Biochemist: The target is an archaeal PRC-barrel domain-containing protein, possibly just one domain of it: MNTDEERYEELFGKLVVNNYGRAIGLLEKLYIDRQTGMIKFLGVRLNNDAPEEIVSMFSVDDEGMLLVPKEYVLSMRDFVIIRTPRPEE

The starting binder is an antibody Fv: VH: EVQLVESGGGLVQPGRSLTLSCGASGFTFSFHPMHWVRQAPGKGLEWVSGIYGGGRPMGYADSVKGRFIISRDNAKNSLYLHMRSLTAEDTALYYCAKDGFDRKRRRSFIAYWGQGTLVTVSS VL: QSVLTQPPSVSAAPGQKVAISCSGSTSDFDKRPVSWYQQFPGTAPKLLLYDNSQRPSGIPDRFSGSKSGTSATLGITGLQTGDEAVYFCSTFEIFEEVRLFGGGTKLTVL

How does it sit?

Structural biologist: Every structure and outcome here is computed, and no binder has been made or tested. Numbering is sequential along each chain; HC and LC mark the binder's heavy and light chains, and unprefixed residues are the target's. The heavy chain covers the helix and loop from E52 to S59 and reaches L46, N48 and A50. The light chain meets acidic D61 and D62 and the strands around I32, K40 and F41.

Biochemist: What does HC G53L + HC R106S do?

Structural biologist: It ranks far worse than the starting design, our first parent. HC G53 shares a backbone hydrogen bond with S56, where leucine may be too bulky. HC R106 bonds to the L46 backbone, probably beyond serine's reach. The candidate has no reliable pose, so both explanations are inferences.

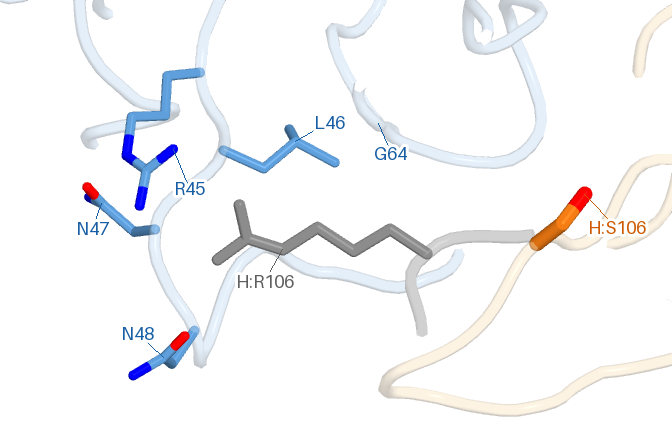
HC R106S, overlaid on the parent's pose near R45, L46 and G64, with the old side chain gray, the new one orange and target residues blue. Throughout, dashed lines are the polar contacts of just the one model drawn; the description keeps to bonds found in a majority of the models.

Biochemist: And LC K31A + LC F95I?

Structural biologist: That pair is predicted to weaken binding greatly. In the parent, LC K31 rests against D62, while LC F95 covers I32, D33 and K40. Losing a positive charge beside an acid could hurt, as could a shorter, branched side chain on the strands, but the new placement is too uncertain to tell.

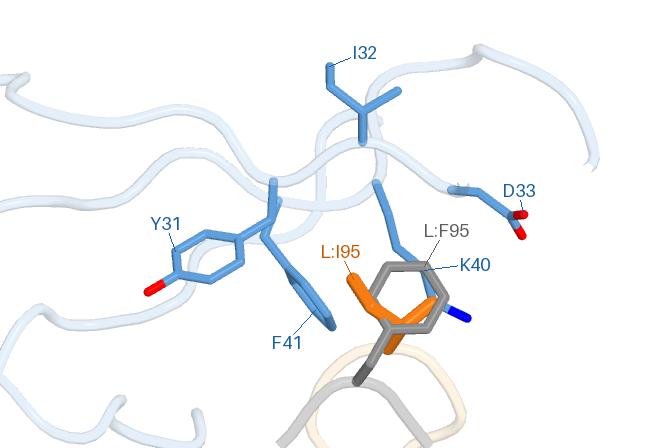
LC F95I beside target I32, D33, K40 and F41.

Biochemist: How about HC R103E + LC F92N?

Structural biologist: It is far inferior by the score, with no dependable pose. HC R103 hydrogen-bonds to the backbone of N48 and A50. Glutamate cannot donate those bonds and might be repelled by D49 and E52. Asparagine also removes the LC F92 ring from S59.

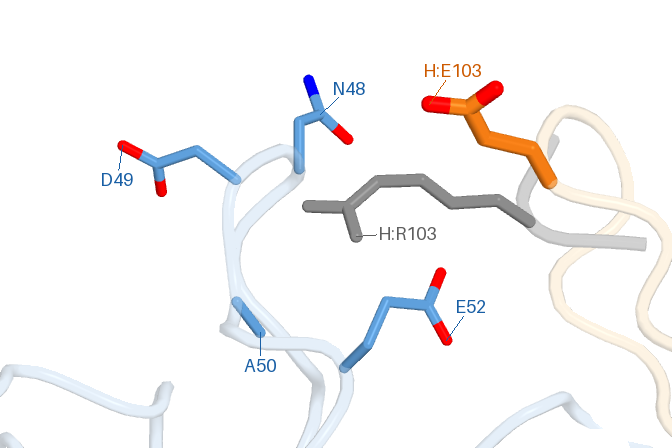
HC R103E, overlaid on the parent's pose near N48, D49, A50 and E52.

Biochemist: What happens with HC Y52L + LC F95G?

Structural biologist: Binding is predicted to diminish sharply. Two aromatic rings go: HC Y52 from M57, F58 and S59, and LC F95 from the strands. Less buried surface is a plausible cause, though the candidate's placement is unresolved.

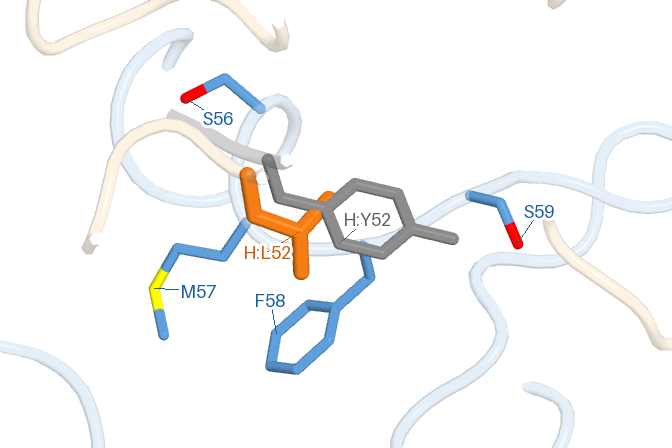
HC Y52L, overlaid on the parent's pose along S56 to S59.

Biochemist: And HC P33E alone?

Structural biologist: It ranks worse. HC P33 only grazes S56, and the candidate has no trustworthy pose, so contacts explain little. Proline may shape its loop, or another acid may be unwelcome on this acidic target.

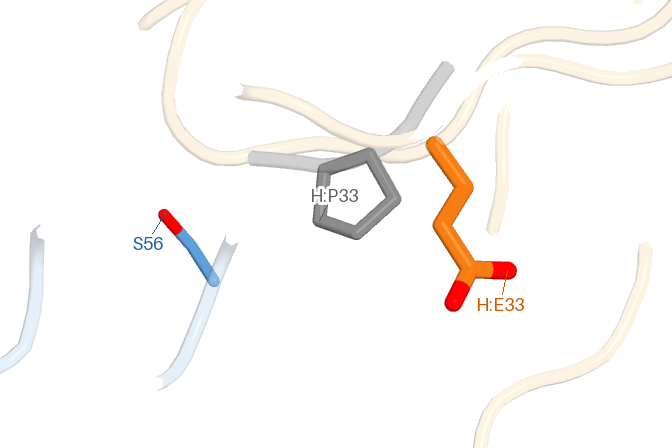
HC P33E beside target S56.

Biochemist: What about HC R106F + LC F92Q?

Structural biologist: This one is predicted to weaken binding, and its pose is uncertain. Phenylalanine removes the like-charge pairing of HC R106 with R45, but its ring cannot hydrogen-bond to L46. Glutamine meanwhile replaces the ring against S59. Either loss could be responsible.

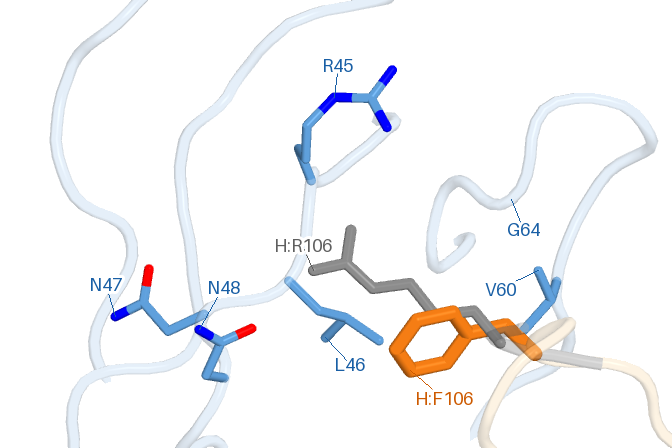
HC R106F near target R45, L46, V60 and G64.

Biochemist: How does LC F95M fare?

Structural biologist: It is predicted to boost binding and becomes the parent. The backbone hydrogen bond to K40 survives, while packing moves from I32, D33 and K40 to Y31, K40 and F41. A flexible, unbranched hydrophobic chain probably fits those target aromatics better than a rigid ring does.

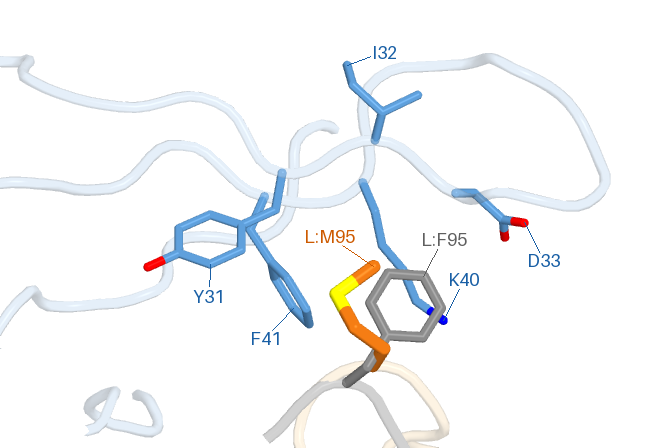
LC F95M among target Y31, I32, D33, K40 and F41.

Biochemist: And HC F31H + LC I94Y?

Structural biologist: That ranks far better, and both substitutions carry forward. In the parent, HC F31 simply lies against E53, M57 and P85 to P87. Histidine keeps a ring but hydrogen-bonds to E53's side chain and backbone, while its own backbone bonds to S56 and M57. LC Y94 retains isoleucine's contacts with D61 and L67 and adds Y31 and D62. Polar rings seem to suit these partly acidic patches, though the credit cannot be divided.

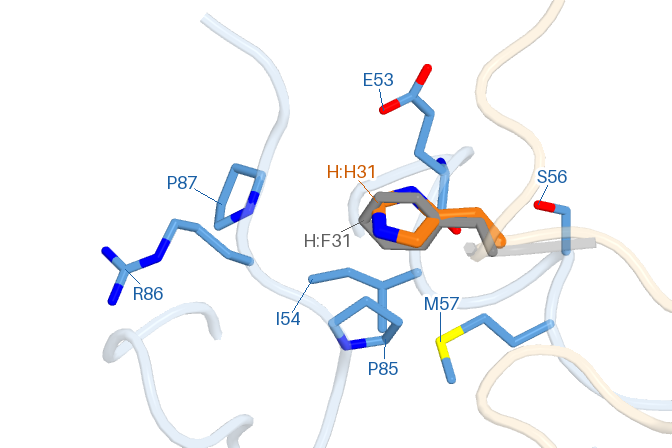
HC F31H near target E53, S56, M57 and P85.

Biochemist: What does LC K31Y do?

Structural biologist: Predicted binding weakens greatly, and no reliable pose emerges. LC K31 now only brushes D62, so direct contact hardly explains it. Its charge may matter at a distance, or tyrosine may crowd the loop.

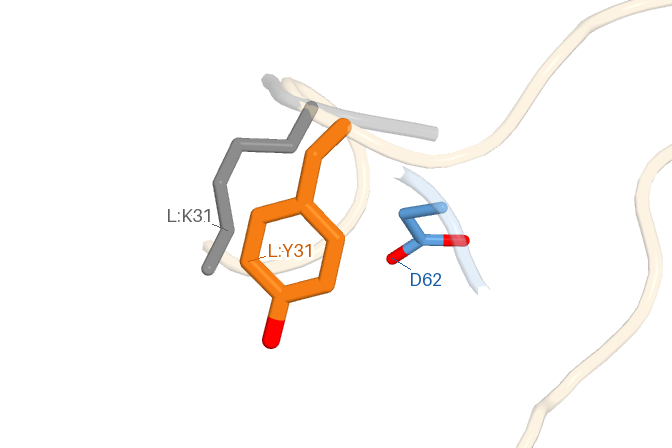
LC K31Y, overlaid on the parent's pose near D62.

Biochemist: How about HC H31F + LC Y94V?

Structural biologist: It ranks far below the parent. Phenylalanine still contacts E53, M57 and P85 but lacks histidine's hydrogen bonds. Valine reaches only L67, giving up Y31, D61 and D62. That supports the value of the two polar rings, again without separating them.

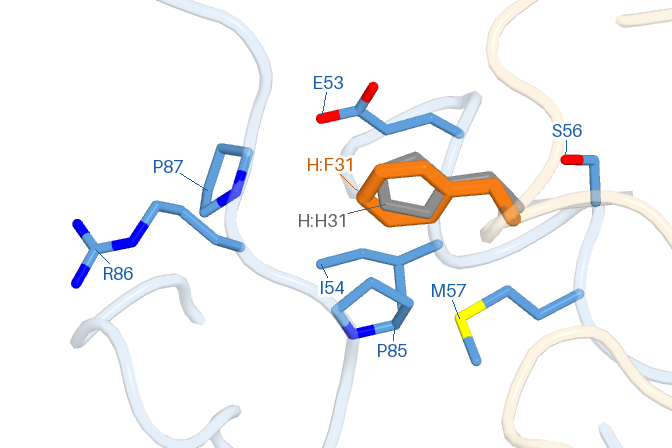
HC H31F near target E53, I54, M57 and P85.

Biochemist: And HC R103S + LC P33R?

Structural biologist: Predicted binding is about unchanged, so the parent stays. Serine gives up arginine's bonds to the backbone of N47, N48 and A50 and touches E52 instead. LC R33 keeps proline's contact with D62 and adds a bond to its backbone. The changes may offset each other, or HC R103 may be less essential than it looks.

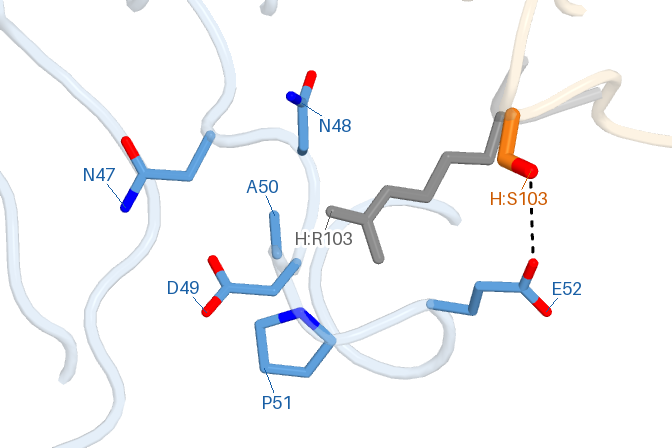
HC R103S beside the target stretch from N47 to E52.

Biochemist: What comes of HC G54H + HC R107Q?

Structural biologist: It ranks about level and is not kept. Histidine settles against Y72 and P85, which glycine only skims. Glutamine loses arginine's bond to the D62 backbone and scarcely reaches V60. A gain may be cancelling a loss.

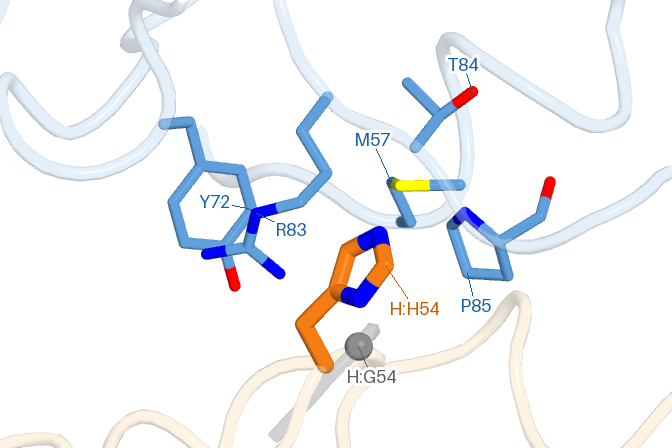
HC G54H near target M57, Y72, R83 and P85.

Biochemist: What about HC S108A + LC N52T?

Structural biologist: It is superior by the score and becomes the parent. Direct contacts don't explain why: HC S108 skims F58 to V60, alanine skims only V60, and neither residue at LC 52 steadily touches the target. Elsewhere, HC P33 gains packing on S56 and HC Y52 on M57 and F58, while HC T28 loses E88. The loops may be seating differently.

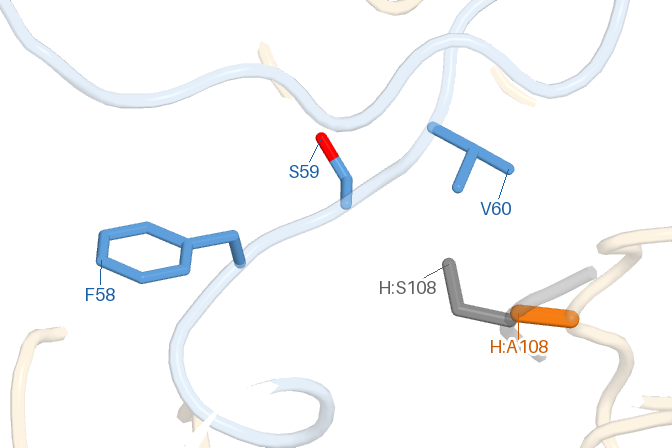
HC S108A near target F58, S59 and V60.

Biochemist: And HC G53R + HC R106S?

Structural biologist: Binding is predicted to diminish greatly. Arginine at HC 53 bonds to the E53 backbone and contacts S56 and M57, but glycine's backbone bond to S56 disappears. HC S106 loses L46 and G64, and HC H31 and HC P33 lose packing too. The new contacts apparently cannot replace the close fit.

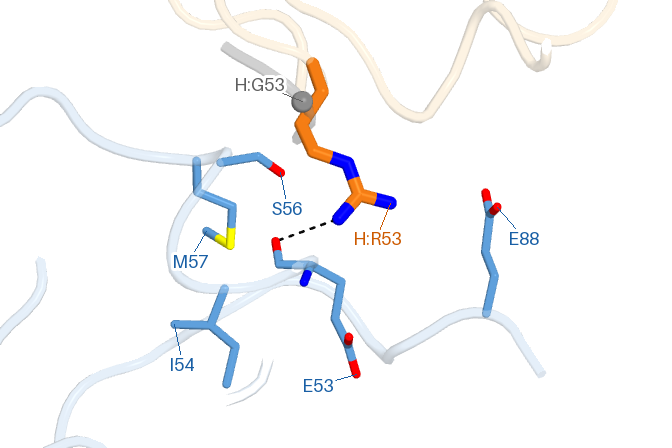
HC G53R near target E53, S56 and M57.

Biochemist: How does HC Y52K + HC G53K compare?

Structural biologist: It ranks worse, and the pose shifts. HC K52 keeps tyrosine's contacts with F58 and S59 but loses M57. HC K53 forms a salt bridge with E52, while the backbone bond to S56 passes to HC G54. HC H31, HC P33 and HC R56 all lose packing, which suggests that complementary charge does not make up for a disturbed fit.

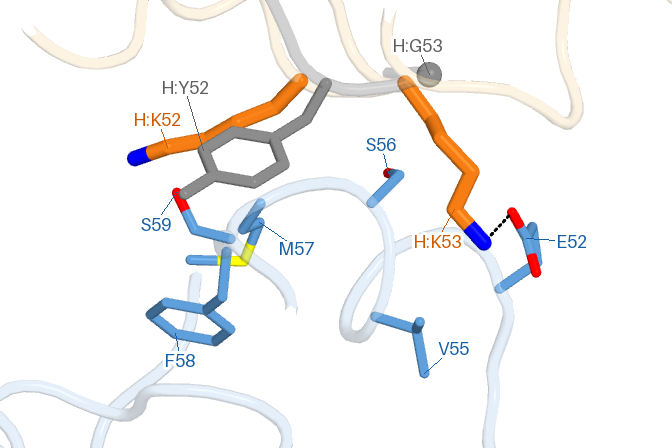
HC Y52K + HC G53K near target E52 and S56 to S59, with the old binder overlaid on the new pose.

Biochemist: Which design is best overall?

Structural biologist: The one carrying HC F31H + HC S108A + LC N52T + LC I94Y + LC F95M. It ranks far better than the start, with a confidently predicted interface: VH: EVQLVESGGGLVQPGRSLTLSCGASGFTFSHHPMHWVRQAPGKGLEWVSGIYGGGRPMGYADSVKGRFIISRDNAKNSLYLHMRSLTAEDTALYYCAKDGFDRKRRRAFIAYWGQGTLVTVSS VL: QSVLTQPPSVSAAPGQKVAISCSGSTSDFDKRPVSWYQQFPGTAPKLLLYDTSQRPSGIPDRFSGSKSGTSATLGITGLQTGDEAVYFCSTFEYMEEVRLFGGGTKLTVL

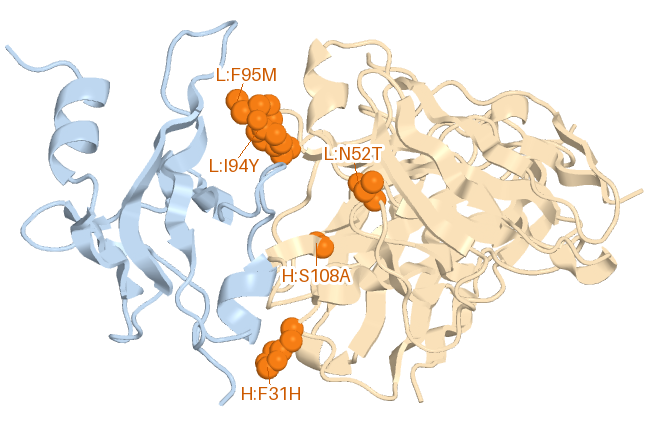
The final complex, target pale blue and binder pale orange, with side chains that differ from the start as orange spheres.

Biochemist: So what does this target want from a binder?

Structural biologist: The predictions favor a close fit along E52 to S59, with glycine at HC 53, proline at HC 33 and tyrosine at HC 52. Histidine suits HC 31, although the final model shows it packing against E52 and E53 without its earlier hydrogen bonds. The patch of Y31, K40 and F41 prefers flexible methionine at LC 95, with a large polar ring at LC 94 spanning Y31, D61, D62 and L67.

Arginines supply hydrogen bonds to exposed target backbone: HC R106 at L46 and, apparently more replaceable, HC R103 at N48 and A50 and HC R107 at D61 and D62. Positive charge suits that acidic loop, where LC R32 forms a salt bridge with D62.

Avoid glutamate at HC 33 and tyrosine at LC 31, each unfavorable alone. On the weaker evidence of paired substitutions, also avoid bulk at HC 53, an acid at HC 103, replacing HC Y52, HC R106 or LC F92, and small or branched side chains at LC 94 and LC 95.